# Reshaping a minibinder for a bacterial SCP2 domain-containing protein

The target is a bacterial SCP2 domain-containing protein.

Target sequence: MDFPSLEFVEALQASLNENPAFAKASEWSDVKVLLCLGDERYWLKLYGGKVIDVMAYYPMANPLGWDYMISAPLETWRRLGDGSEAQGHLLDSGSISIDGNLMQANRLYEATHQMLLAFRQLLADN

Starting minibinder: GGFNMTEEEEIKLSYLLARIRFYEAVKSGEIEEPPDNEKAKKFIEEKLKELKEDLKKLLEKLKKQ

A model of the two together, with the target as the first chain:
């Protein structure tokens, strides 16, 4: 499937919704997350251990806003997919950046790692 | 947390705790994080030591407030 694309983010949603570790790490979540794949922005609603909605993000078309964003250039996401760097290292170095409501982002730090692991696997299997 | 923390201190504390928990989970095998090689294992050990020292320093600072 194409990358980046809404189809890819929907596959990520499906993978996470079948992932018990993600469900446990996000079981109390009620957040709106922007996933920025270079210039392509995707909105994800995390609620009760699941990704319950995803959409391409346009500020004027989405009145709900977002709580925090996870962003990086496309090349950084491709490095995640080829397995050459640990995702913890990409987050620690700021190569993948998190901004916005940092307390909510920190509470969901493990859920974010599960999302990055699923993201890596989808790219590797594609 | 500590007494009378600023919002910035609360964010820093929460981040340290989240990262320590994560790297402990990777070290124990509870969470898989490739690549899984000796270089990566050394990085995790060194990072945990650094994070725990940072946590100790922050808690000592908060107790003095």
């Amino acid at each position: 499937m194409d990358f980046p694309s809404l189809e890819f983010v929907e596959a990520l949603q499906a993978s996470l919704n079948e992932n018990p570790a993600f469900a446990k790490a996000s079981e109390w979540s009620d957040v709106k997350v922007l996933l920025c794949l270079g210039d392509e922005r995707y909105w994800l609603k995390l609620y009760g251990g699941k990704v319950i909605d995803v959409m391409a993000y346009y500020p004027m078309a989405n009145p709900l806003g977002w709580d925090y964003m996870i962003s990086a250039p496309l090349e950084t996401w491709r490095r995640l997919g080829d397995g050459s760097e640990a995702q913890g290292h990409l987050l620690d170095s700021g190569s993948i950046s998190i901004d916005g409501n940092l307390m909510q982002a920190n509470r969901l730090y493990e859920a974010t790692h599960q999302m990055l692991l699923a993201f890596r696997q989808l790219l590797a299997d594609n | 947390g500590g007494f009378n923390m600023t919002e910035e201190e609360e964010i820093k504390l929460s981040y340290l705790l989240a990262r320590i928990r994560f790297y402990e989970a990777v070290k124990s095998g509870e969470i898989e994080e490739p690549p899984d090689n000796e270089k990566a294992k050394k990085f995790i050990e060194e990072k945990l030591k650094e994070l725990k020292e940072d946590l100790k320093k922050l808690l000592e600072k908060l107790k003095k407030q």

All structures and binding effects here are computed predictions, not measurements, and could be mistaken.

## Candidate 1: F22A

Phe22, on the binder's first helix, rests against the target's Tyr109 and His113. With F22A, the binder is predicted to fall far short of the starting design. No reliable bound structure emerges, suggesting that this interface depends on the ring's bulk.

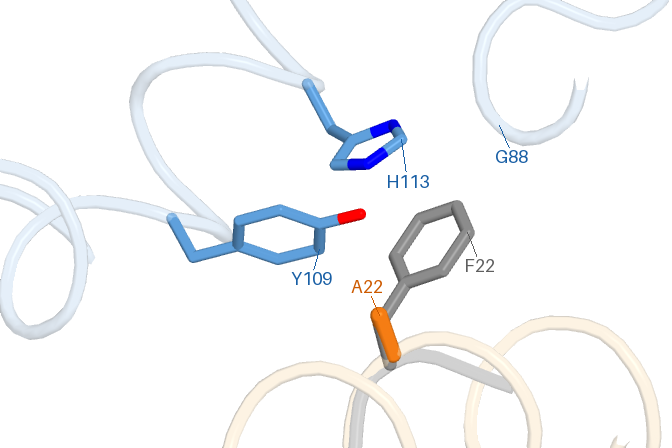
F22A laid onto the earlier pose, with the old side chain gray, the new one orange, and target Gly88, Tyr109 and His113 blue. Here and below, any dashes link polar atoms that lie close in one sampled model; a bond that most other predictions lack is treated as absent in the text.

## Candidate 2: Y23F

Next door, the binder's Tyr23 hydrogen bonds to the target's Asp92 and Gly88 backbone. Y23F is predicted to reduce affinity. The binder's placement becomes uncertain, plausibly because phenylalanine lacks the hydroxyl for those bonds.

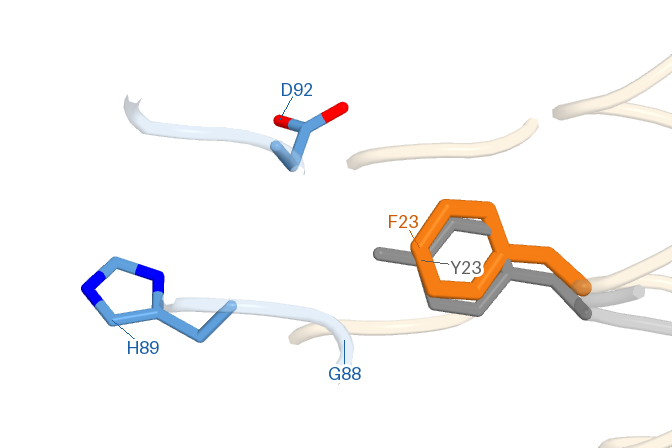
Y23F with target Gly88, His89 and Asp92.

## Candidate 3: Y23F/E33W

This candidate pairs Y23F with a change in the binder's loop, where Glu33 lies against the target's Ala86 and Gln87 and hydrogen bonds to the backbone of Gln87 and Gly88. With both changes, the binder is expected to bind much more strongly.

Phe23 has no consistent target contact, while Trp33 settles on Gly88, whose lack of a side chain can let a broad ring lie close. The binder's Phe22 gains contact with Glu110, Phe43 reaches Asp92, and Glu32 forms a backbone hydrogen bond to His113, although Tyr15 and Ala18 lose their packing. Since Y23F alone hurt, the tryptophan appears responsible, at least alongside Phe23. This becomes the working design.

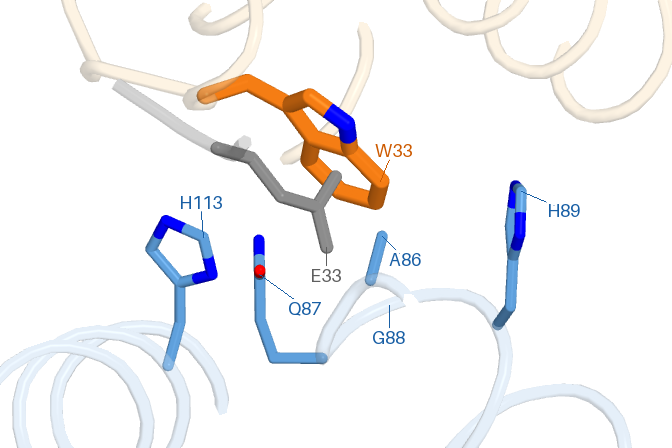
E33W with target Ala86, Gln87, Gly88, His89 and His113.

## Candidate 4: K47H

Lys47, on the binder's second helix, forms a salt bridge with the target's Asp92. In the prediction, K47H weakens binding. His47 touches and hydrogen bonds to Asp92, but the binder's Phe43 loses contact there. A shorter, mostly neutral side chain is probably a poorer partner for the carboxylate, and lysine stays.

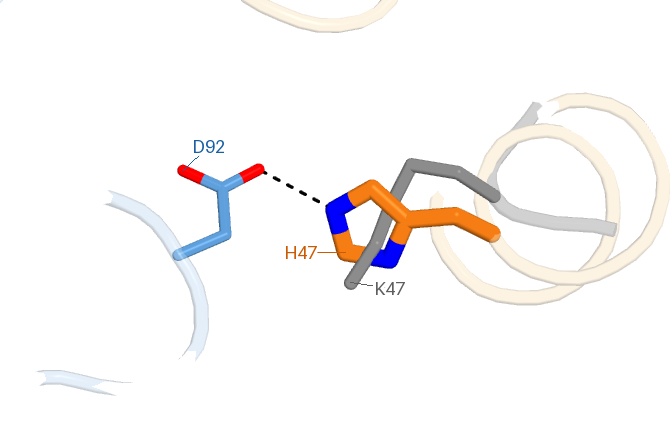
K47H with target Asp92.

## Candidate 5: F43Y

One turn earlier, the binder's Phe43 sits against the target's His89 and Asp92. The F43Y binder is predicted to outperform the working design.

Tyr43 keeps that packing and adds a hydrogen bond to Asp92, a likely source of the gain. Elsewhere on the binder, Phe23 now meets Asp92, Trp33 meets His89 and Pro35 meets Ala86. F43Y is carried forward.

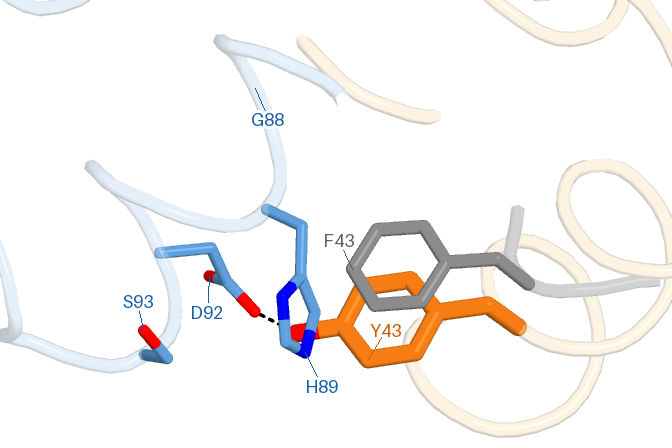
F43Y with target Gly88, His89, Asp92 and Ser93.

## Candidate 6: R19S

Arg19, on the binder's first helix, currently hydrogen bonds to the target's Asn106 and leans on Tyr109. R19S comes out as strongly affinity-reducing in the calculation. No dependable pose is found. Serine is probably too short to replace either arginine's polar reach or its packing surface.

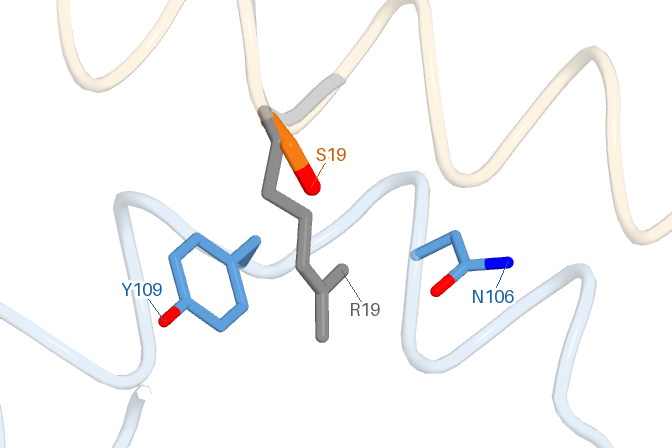
R19S laid onto the earlier pose, with target Asn106 and Tyr109.

## Candidate 7: Y43H

The binder's Tyr43 packs against the target's His89 and Asp92 and hydrogen bonds to the latter. If it becomes histidine, binding is expected to be much weaker. His43 only grazes Asp92, and the binder's Phe23 and Trp33 lose their contacts with Asp92 and His89, respectively. The smaller, more polar ring seems unable to hold this cluster together.

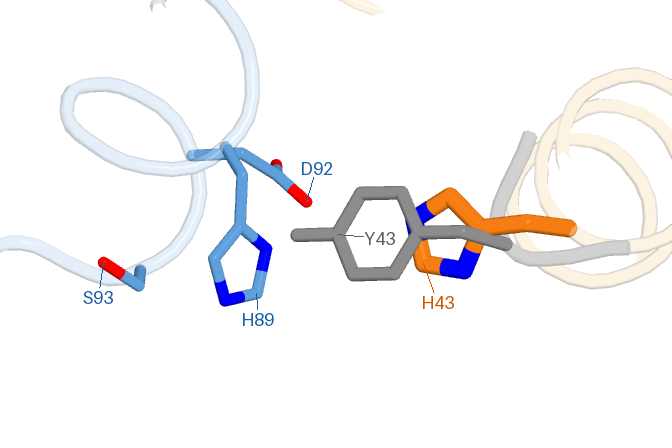
Y43H with target His89, Asp92 and Ser93.

## Candidate 8: F23I

Phe23, on the binder's first helix, touches the target's Asp92. F23I sharply lowers predicted binding and leaves the pose unresolved. That modest contact hardly explains so large a loss, though a branched side chain may fit this helical position less well than a flat ring.

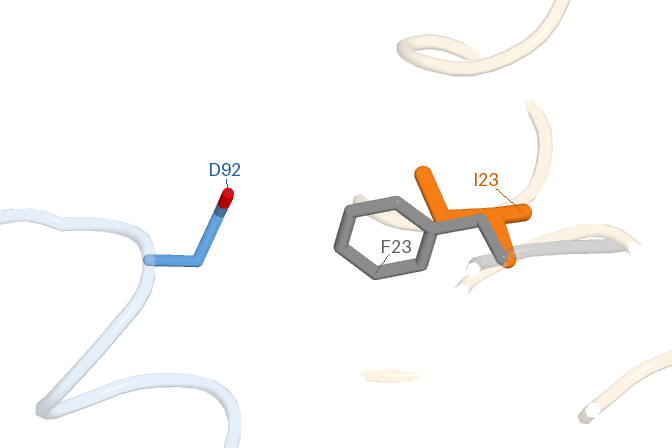
F23I laid onto the earlier pose, with target Asp92.

## Candidate 9: Y43Q

Glutamine replaces the binder's Tyr43, the ring against the target's His89 and Asp92. This binder is predicted to trail the working design by a wide margin. It has no trustworthy pose. Glutamine can donate hydrogen bonds, so that ability alone is apparently insufficient here.

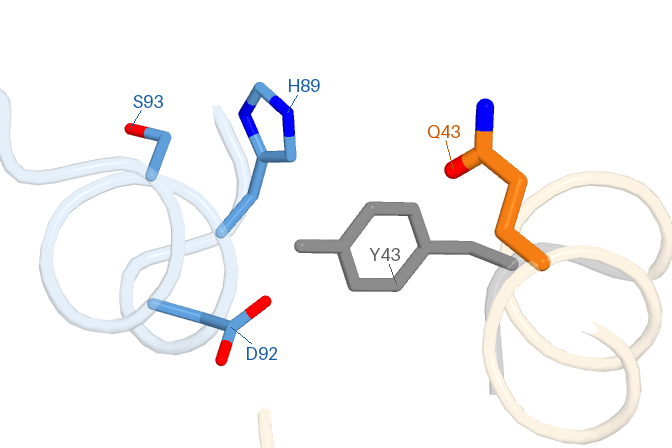
Y43Q laid onto the earlier pose, with target His89, Asp92 and Ser93.

## Candidate 10: Y43L

Y43L puts an aliphatic side chain where the binder's tyrosine meets the target's His89 and Asp92. The computed verdict is a large loss of affinity, without a well-defined complex. Phenylalanine served here without a hydroxyl, so the position seems to need a large aromatic ring, beyond simple hydrophobicity.

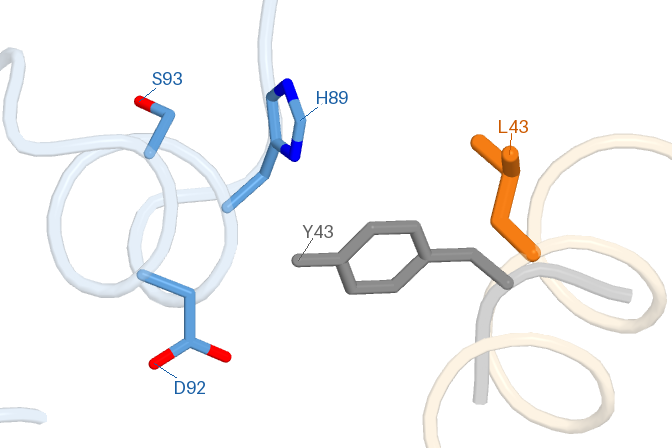
Y43L with target His89, Asp92 and Ser93.

## Candidate 11: F22A

F22A returns, now on a binder carrying Y23F/E33W/F43Y, where Phe22 touches the target's Tyr109, Glu110 and His113. With this change, the binder is expected to bind more strongly.

Ala22 keeps only Tyr109, but the binder's Tyr15 and Ala18 regain that ring, and Glu30 makes a backbone hydrogen bond to Gln114. Phe23 loses Asp92, Pro35 loses Ala86, and Glu32 loses its bond to His113. Perhaps, with Trp33 and Tyr43 anchoring the binder, removing bulk lets the first helix settle closer. A change that was very costly in candidate 1 now joins the working design.

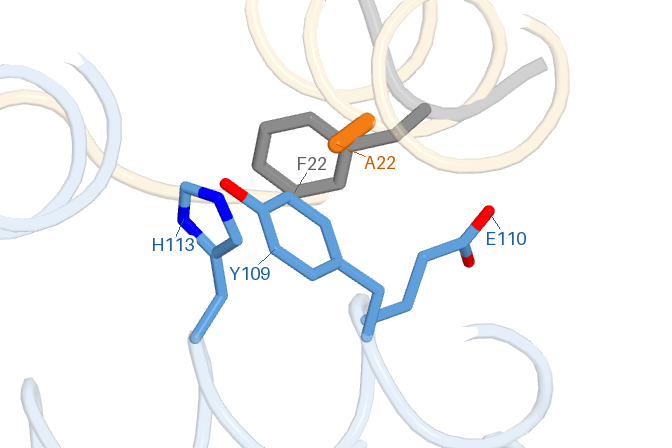
F22A with target Tyr109, Glu110 and His113.

## Candidate 12: I31T

Ile31, in the binder's loop, nestles against the target's Glu110 and His113. I31T greatly reduces modelled binding, and no convincing pose remains. Threonine is also branched, but smaller and polar, so it likely covers this patch poorly.

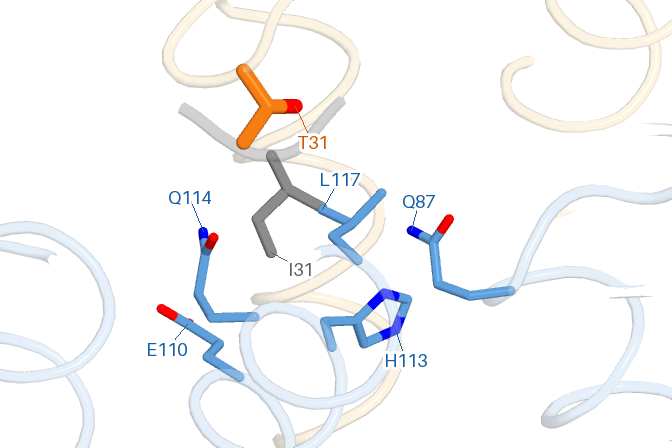
I31T laid onto the earlier pose, with target Gln87, Glu110, His113, Gln114 and Leu117.

## Candidate 13: A18V

Ala18, on the binder's first helix, is tucked against the target's Asn106 and Tyr109. The A18V binder is predicted to do far worse than the working design. Its placement is unclear. Valine's extra methyl groups may crowd a close fit, and valine also favors helices less than alanine does.

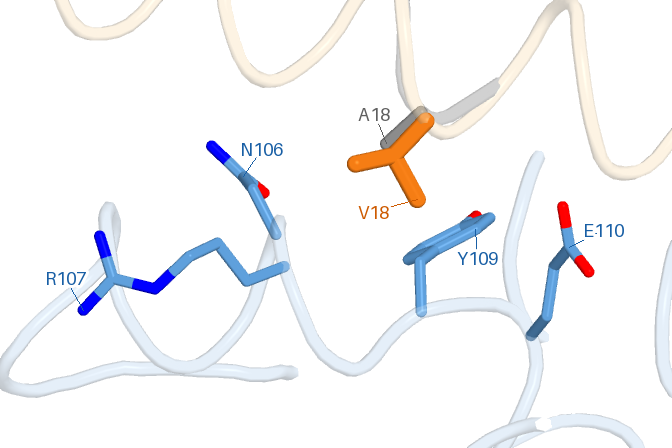
A18V laid onto the earlier pose, with target Asn106, Arg107, Tyr109 and Glu110.

## Candidate 14: Y15F/A18V

The binder's Tyr15 and Ala18, a turn apart, both contact the target's Asn106 and Tyr109. Together, Y15F/A18V is predicted to be strongly affinity-reducing, again with no settled pose. A18V was already damaging alone, so we learn only that Y15F does not rescue it.

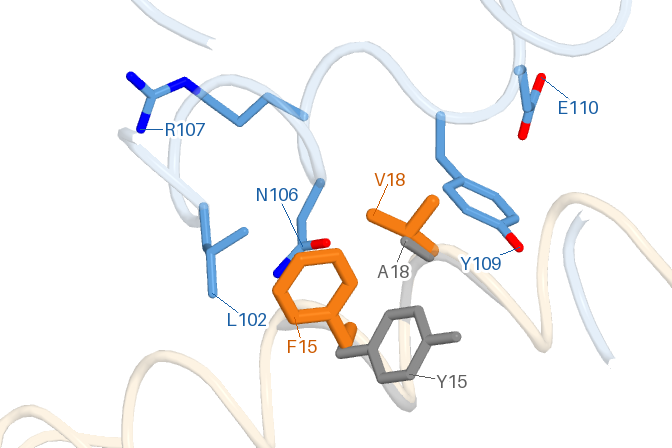
Y15F/A18V laid onto the earlier pose, with target Leu102, Asn106, Arg107, Tyr109 and Glu110.

## Candidate 15: R19Y/I31M

The binder's Arg19 now forms a salt bridge with the target's Asp92 and lies on Tyr109, while Ile31 meets Glu110 and His113. If both are replaced, the binder is expected to bind far less strongly. No credible complex emerges. Losing arginine's charge or isoleucine's compact shape could each matter, and the pair cannot separate them.

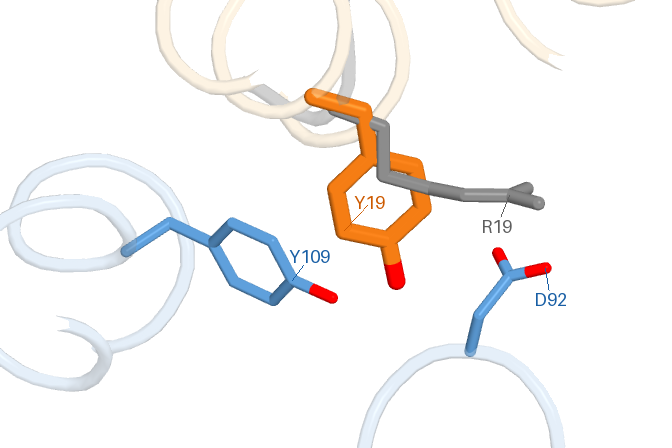
R19Y laid onto the earlier pose, with target Asp92 and Tyr109.

## Candidate 16: P34Y

Pro34, in the binder's loop, rests on the target's Leu117 and Arg120. P34Y leaves predicted binding about the same.

Tyr34 keeps Arg120, exchanges Leu117 for Gly83, and forms a backbone-to-backbone hydrogen bond with Ala86, something proline's nitrogen cannot donate. The binder's Ala22 also reaches His113. Gains and losses seem to balance, and the working design keeps proline.

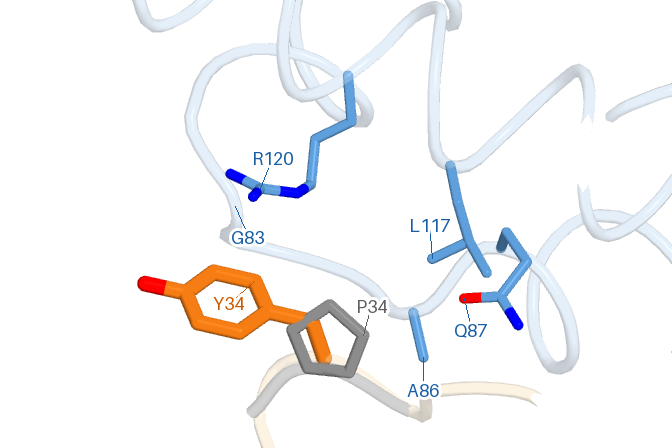
P34Y with target Gly83, Ala86, Gln87, Leu117 and Arg120.

## Candidate 17: E30L/Y43I

Glu30, in the binder's loop, makes a backbone hydrogen bond to the target's Gln114, while Tyr43 packs on His89 and hydrogen bonds to Asp92. The E30L/Y43I binder is predicted to fall well below the working design, with no reliable pose. The large drop echoes the other losses of Tyr43, but neither change is isolated here.

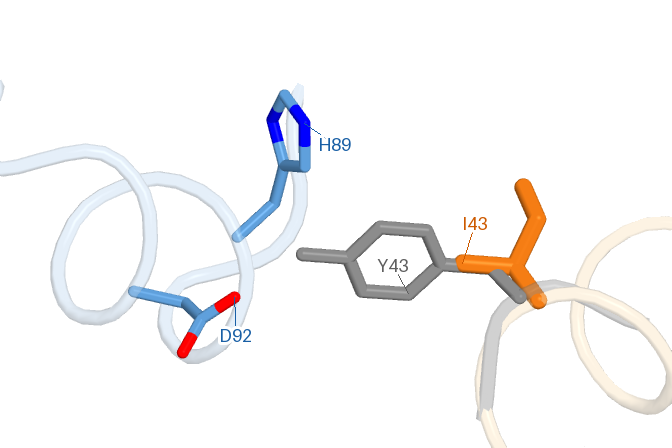
Y43I laid onto the earlier pose, with target His89 and Asp92.

## The final design

The best design is candidate 11, carrying F22A/Y23F/E33W/F43Y. It is predicted to bind far better than the starting design, through a confidently modelled interface.

Final sequence: GGFNMTEEEEIKLSYLLARIRAFEAVKSGEIEWPPDNEKAKKYIEEKLKELKEDLKKLLEKLKKQ

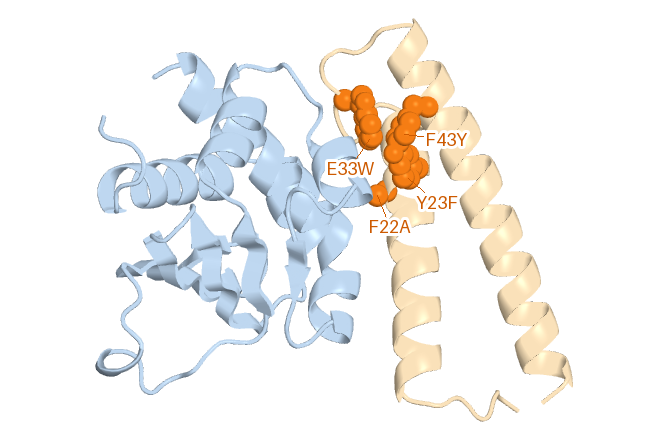
The final complex, with the target pale blue, the binder pale orange, and side chains that differ from the start as orange spheres.

## What this target wants

Around the target's Gly88, His89 and Asp92, the predictions favor large aromatics and positive charge. The binder's Trp33 covers Ala86, Gly88 and His89, Tyr43 packs on His89 and hydrogen bonds to Asp92, and Arg19 and Lys47 form salt bridges with Asp92. Phe23 is preferred to isoleucine despite having no lasting target contact in the final model.

Against the target's Tyr109, they favor alanine at binder position 18, and at 22 only once the other changes are in place. The binder's Ile31 supplies hydrophobic cover for Glu110 and His113, while position 34 accepts proline or tyrosine near Arg120. Further along the first helix, Ile11 meets Leu102 and Met103, Ser14 hydrogen bonds to Asn106, Tyr15 packs on Asn106 and Tyr109, and Arg21 pairs with Glu110, though none of these was tested alone.

The predictions argue against smaller or nonaromatic residues at binder position 43, valine at 18, serine at 19, threonine at 31 and histidine at 47. They also favor retesting a change after its surroundings shift, as F22A shows.